Side-chain swaps in a minibinder against a DUF1653 protein

How does a helix grip a surface that is both greasy and charged? Our target, a DUF1653 domain-containing protein from Pseudomonadota, presents aromatic and aliphatic side chains on its strands, with acidic and basic groups close by. A binder has to cover the nonpolar parts while leaving each charge either a partner or access to water.

The target sequence: MLNDQFPSPDLIGEYRQFGEMGPAYKIVRPVRRVDKDDWVLLIEVLETGEETEYRFSKVKNDPKVH

The starting minibinder, 85 residues long: NRLRRRLRRLFRRLRRLLRRYRYRPRKLLKVKRLRASLWIIKVHYEEAAAPGEISPAEAAELDALFNEFEAEFAAVAAELEAMPN

Here is the predicted structure of the unmutated complex.
């Protein structure tokens, strides 16, 4: 299955926000590896409950929500 | 870039709505839901633009998302004007 090789399992379940001013989201699970060095994750936008795909490389740059 | 300008204009309209209702919590919640929807479209735009050029098929999909969002925005704005305080 997909997530046994994801390099940062500690991120799963954590909350971040889209940049400095964007809405908060929860990191739900890895979806697939892309390119040589990146992953697509499933995230849930908290204000709507909507899930969308979002790159791990972008999650790393988004601020944590306490 | 036409799609980036469209996105920027929608964020500007959204910011005005957030400011208008910042002290009205029930109305503000509906505006924050619009904000979340627009941020999801922004994510799609950034993914499509990452190779440096957005394909015609991707541009059409983004325009459809923008059209749908603009309809939702107008409906929510009208609802907020009609709601009791």
């Amino acid at each position: 299955m997909l997530n046994d090789q994801f390099p940062s399992p500690d991120l799963i379940g954590e909350y971040r926000q889209f940049g400095e001013m964007g809405p908060a989201y929860k990191i739900v699970r890895p979806v697939r590896r892309v390119d040589k060095d990146d992953w697509v994750l499933l995230i849930e936008v908290l204000e709507t409950g909507e899930e969308t795909e979002y790159r791990f490389s972008k999650v790393k740059n988004d601020p944590k929500v306490h | 870039n036409r799609l980036r300008r469209r996105l920027r204009r929608l964020f500007r309209r959204l910011r005005r709505l957030l400011r208008r209702y910042r002290y009205r919590p029930r109305k503000l919640l509906k505006v924050k839901r619009l904000r979340a929807s627009l941020w999801i479209i922004k994510v799609h735009y950034e993914e499509a633009a990452a190779p440096g050029e957005i394909s015609p098929a991707e541009a059409a999909e983004l325009d459809a998302l923008f059209n749908e969002f603009e309809a939702e925005f107008a409906a929510v704005a009208a609802e907020l004007e009609a709601m009791p305080n």

All structures and outcomes here are computed predictions, with no experiment behind them. The binder meets the target through its second helix, where every swap lies unless noted. Each design is made from the current lead, initially the starting sequence, and compared with it.

1. Q: Binder A36 lightly brushes target P23, V45, E47 and T48. How would you describe the impact of A36K on binding?
A: Negative, the prediction says. No reliable bound arrangement emerges, perhaps because a long, charged lysine cannot fit where a methyl group sits.

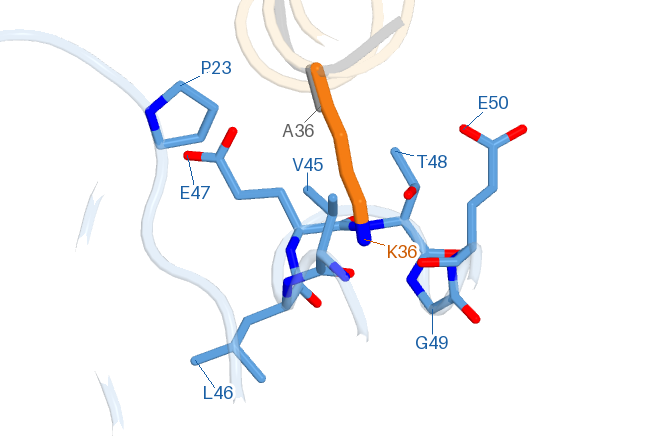
A36K laid onto the earlier pose near target P23, V45, E47 and T48, with the old side chain gray, the new one orange and target residues blue. Throughout, dashed lines are the polar contacts of just the one model drawn; only those that persist from model to model count as bonds in the text.

2. Q: Binder R35 forms a salt bridge with target E47, and binder W39 lies against target F18, G22 and P23. What is the expected affinity change for R35Y with W39V?
A: A decrease. The binder's placement becomes uncertain. Losing either the charge pair or the broad aromatic ring could be responsible.

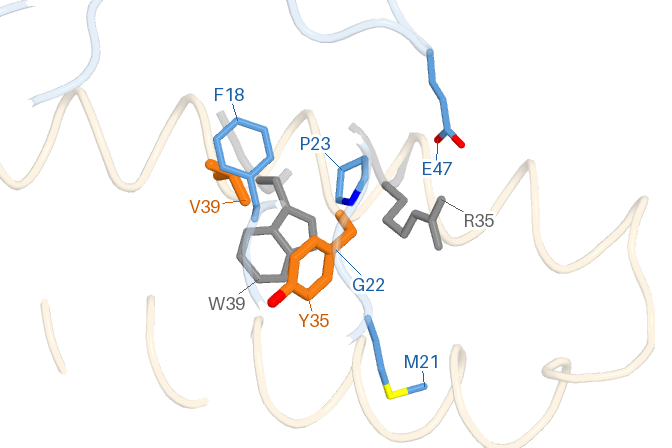
R35Y and W39V beside target F18, G22, P23 and E47.

3. Q: Binder R35 pairs with target E47, and binder E46 with target K58. Can you characterise the effect of R35L with E46S?
A: Unfavourable: predicted binding suffers. There is no trustworthy pose to inspect, but both swaps remove a salt-bridging charge, and either loss may matter.

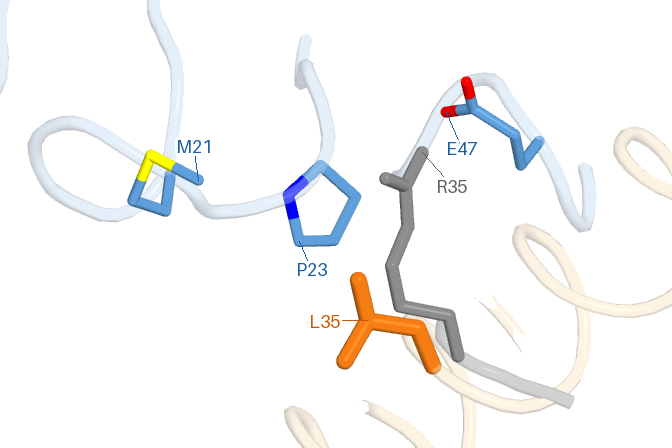
R35L beside target M21, P23 and E47.

4. Q: Binder W39 covers target F18, G22 and P23, while binder V43 rests on target F18 and Y54. What impact do W39M and V43M have together?
A: Negative, as modelled, with no dependable pose. Methionine keeps both positions nonpolar, which suggests that shape matters as well as greasiness.

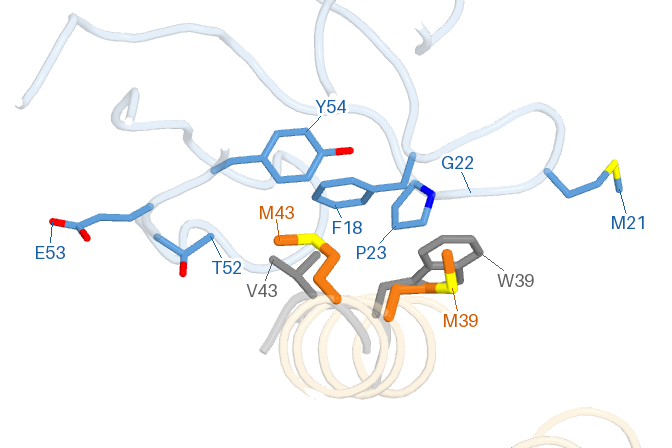
W39M and V43M near target F18, G22, P23 and Y54.

5. Q: What affinity change is expected from V43M alone, replacing the valine against target F18 and Y54?
A: A decrease, so the starting sequence remains the current lead. The docking is again uncertain; the longer, flexible chain may fit these rings poorly.

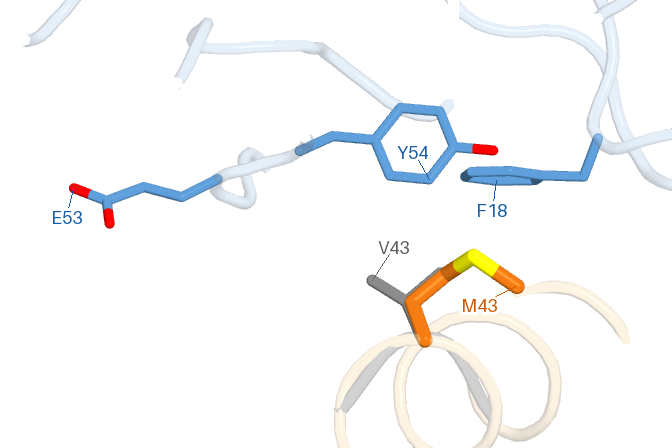
V43M laid onto the earlier pose, with target F18, E53 and Y54.

6. Q: Binder S37 grazes target E50, and binder A50 makes no lasting contact. How would you characterise S37K with A50R?
A: Strongly favourable: predicted binding improves greatly, and this becomes the current lead. Binder R50 forms a salt bridge with target D35 and lies against target R55 despite their like charges. Binder K37 only skims target T48, while binder K32 and R33 lose their contacts with target E47 and T48. The arginine's reach to an acidic loop residue plausibly helps, though neither swap is tested alone.

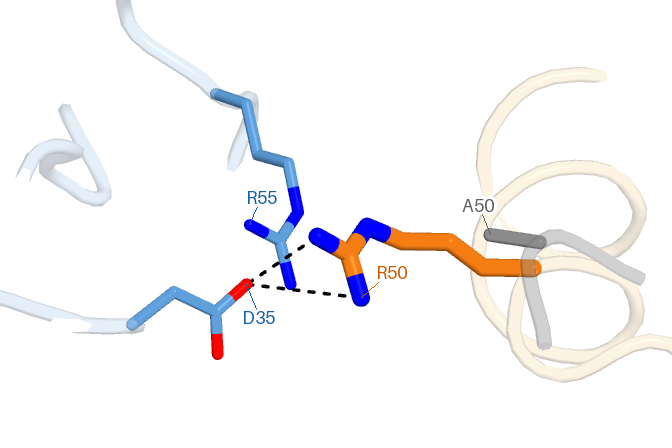
A50R with target D35 and R55.

7. Q: Binder L3, in the first helix, and L29, in the second, have no steady contact with the target. What is the impact of L3H with L29R?
A: Positive, by prediction, and both swaps carry forward. Neither new residue engages the target, so the contacts do not explain the gain.

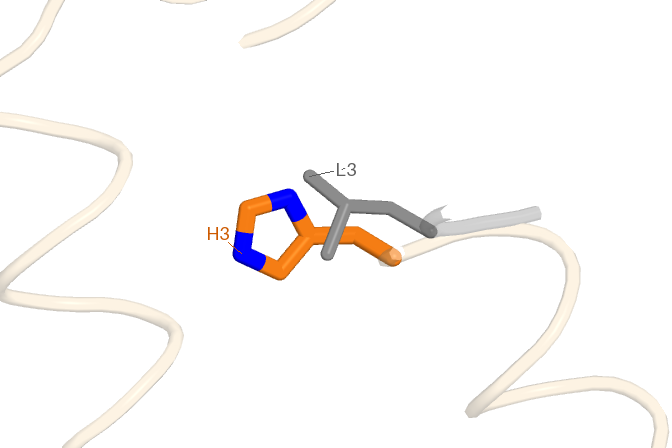
L3H, with no target residue near enough to draw.

8. Q: In the current lead, A36 sits against target P23. What is the expected affinity change for A36V?
A: A large decrease. The valine meets target F18 and V45, and the binder shifts. Its K32 and R33 gain contacts with target E47 and E50 respectively, but its I40 leaves target V45 and E50, and its V43 leaves target Y54. The branched side chain probably wedges the helix out of position.

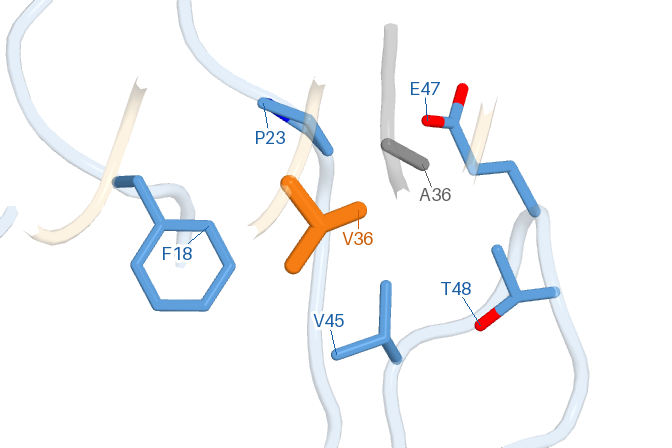
A36V among target F18, P23, V45, E47 and T48.

9. Q: Binder V43 touches target F18 and Y54. How would you characterise the effect of V43L?
A: Neutral: predicted binding is about the same, and the current lead keeps valine. Leucine reaches both rings, apparently an adequate substitute, although binder H44 loses a hydrogen bond to target T52.

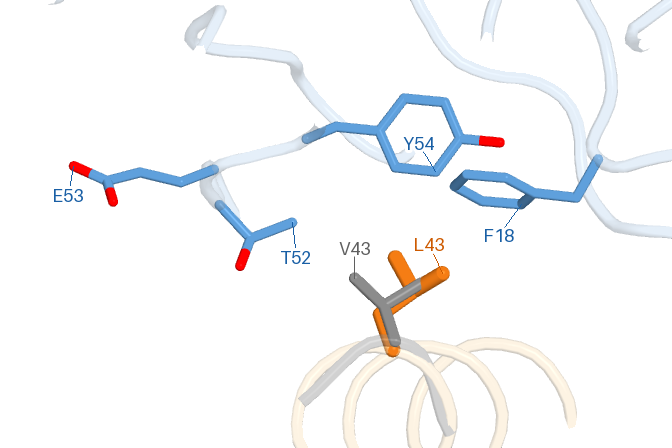
V43L with target F18, T52, E53 and Y54.

10. Q: The binder's own E47 pairs with target R55, and its R50 contacts target D35 and R55. How would you describe the impact of E47A with R50A?
A: Strongly negative, the calculation indicates. Neither alanine keeps hold of the target. This cluster of charges probably anchors the helix, though we cannot divide the loss between the swaps.

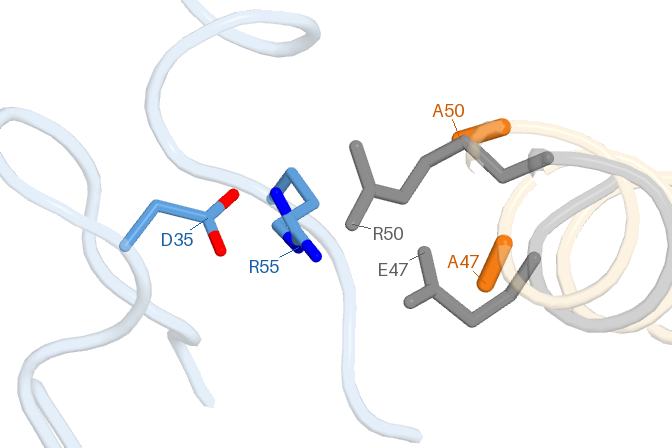
E47A and R50A with target D35 and R55.

11. Q: What affinity change is expected when V43A replaces the valine resting on target F18 and Y54?
A: A large decrease. Alanine touches target Y54 and K58 in a shifted pose. Binder A36 trades target P23 for V45, binder K32 and W39 pick up target E47 and M21, and binder I40 loses target V45 and E50. A methyl group seems too small to keep the helix seated here.

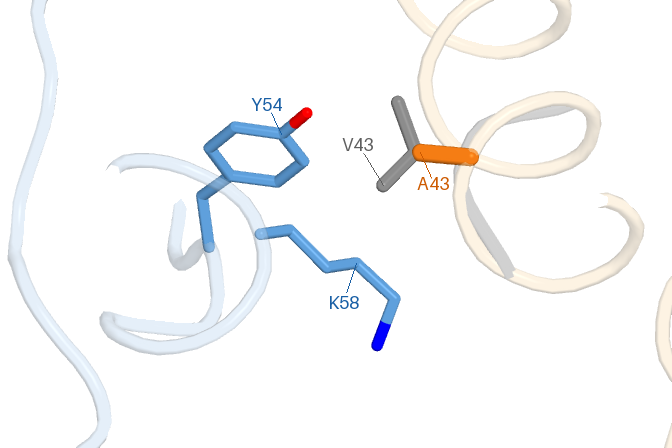
V43A with target Y54 and K58, the old binder laid onto the new pose.

12. Q: How would you characterise V43M, this time in the current lead, where valine still meets target F18 and Y54?
A: Very unfavourable: modelled binding suffers badly. Methionine touches both rings, and the bond from binder H44 to target T52 disappears. Leucine does the same without penalty, so contacts alone do not explain this; the cost of ordering a more flexible chain might.

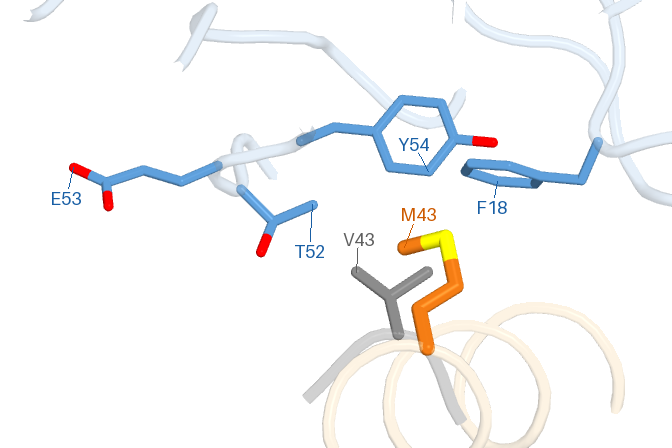
V43M with target F18, T52, E53 and Y54.

13. Q: Binder A36 contacts target P23, and binder R50 contacts target D35 and R55. What is the impact of A36M with R50I?
A: Strongly negative, by prediction, and no convincing pose is found. Crowding at position 36, loss of the salt bridge to target D35, or both could account for it.

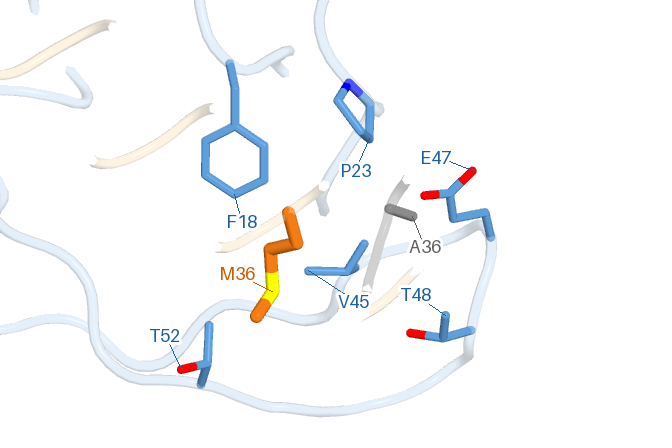
A36M near target F18, P23, V45 and E47.

14. Q: Binder W39 covers target F18, G22 and P23, and binder I40 lies on target V45, E50 and T52. What is the expected affinity change for W39V with I40S?
A: A large decrease. The binder docks differently, with its V39 against target Y15 and its S40 lacking a steady partner. Shrinking both side chains likely removes too much of the nonpolar centre.

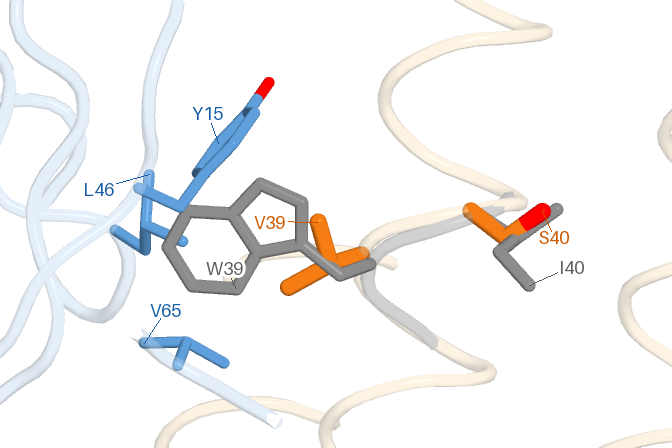
W39V and I40S with target Y15, L46 and V65, the old binder laid onto the new pose.

15. Q: In the current lead, K37 forms a salt bridge with target E50, as R50 does with target D35. How would you characterise K37H with R50D?
A: Very unfavourable: computed binding falls sharply. Histidine makes a hydrogen bond to target E50, while aspartate finds no stable contact. Both salt bridges are gone, and a short acid is presumably a poor match for target D35, but either swap could contribute.

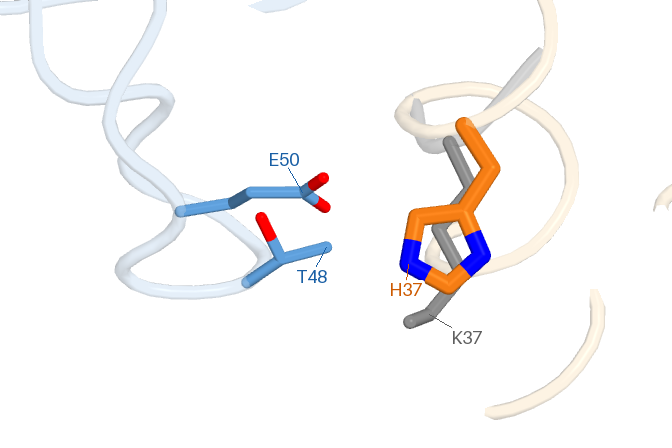
K37H with target T48 and E50.

16. Q: Binder A36 rests its methyl group on target P23. How would you describe the impact of A36G?
A: Positive, as modelled, and the swap is kept. The glycine backbone hydrogen-bonds to target E47, while binder K32 and K37 settle against target E47 and T48. Glycine usually costs helix stability, but here it probably lets the helix draw closer to the target loop.

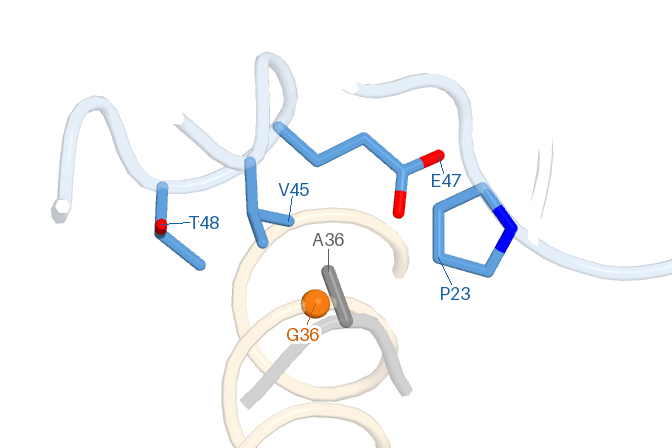
A36G with target P23, V45, E47 and T48.

The best design overall carries L3H, L29R, A36G, S37K and A50R. It has a confidently modelled interface and is predicted to bind far better than the start.

Its sequence: NRHRRRLRRLFRRLRRLLRRYRYRPRKLRKVKRLRGKLWIIKVHYEEAARPGEISPAEAAELDALFNEFEAEFAAVAAELEAMPN

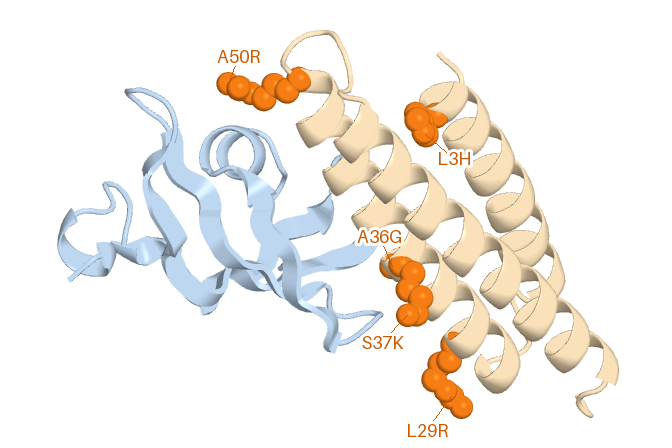
The whole final complex, target pale blue and binder pale orange, with side chains that differ from the start as orange spheres.

So what does this target want? The predictions favour a nonpolar centre on one helix: a broad ring at binder position 39 over target F18, G22 and P23, isoleucine at 40 against target V45, E50 and T52, and valine or leucine at 43 against target F18 and Y54. At binder position 36 they favour the least bulk possible, with glycine ahead of alanine.

Around that centre they favour complementary charges: binder R35 with target E47, binder K37 with target E50, binder E46 with target K58, binder E47 with target R55, and binder R50 with target D35. The evidence for these, and for positions 39 and 40, comes from paired swaps, so their individual worth is less certain. The predictions argue against adding bulk at 36, placing alanine or methionine at 43, shrinking 39 and 40 together, and removing or reversing the flanking charges.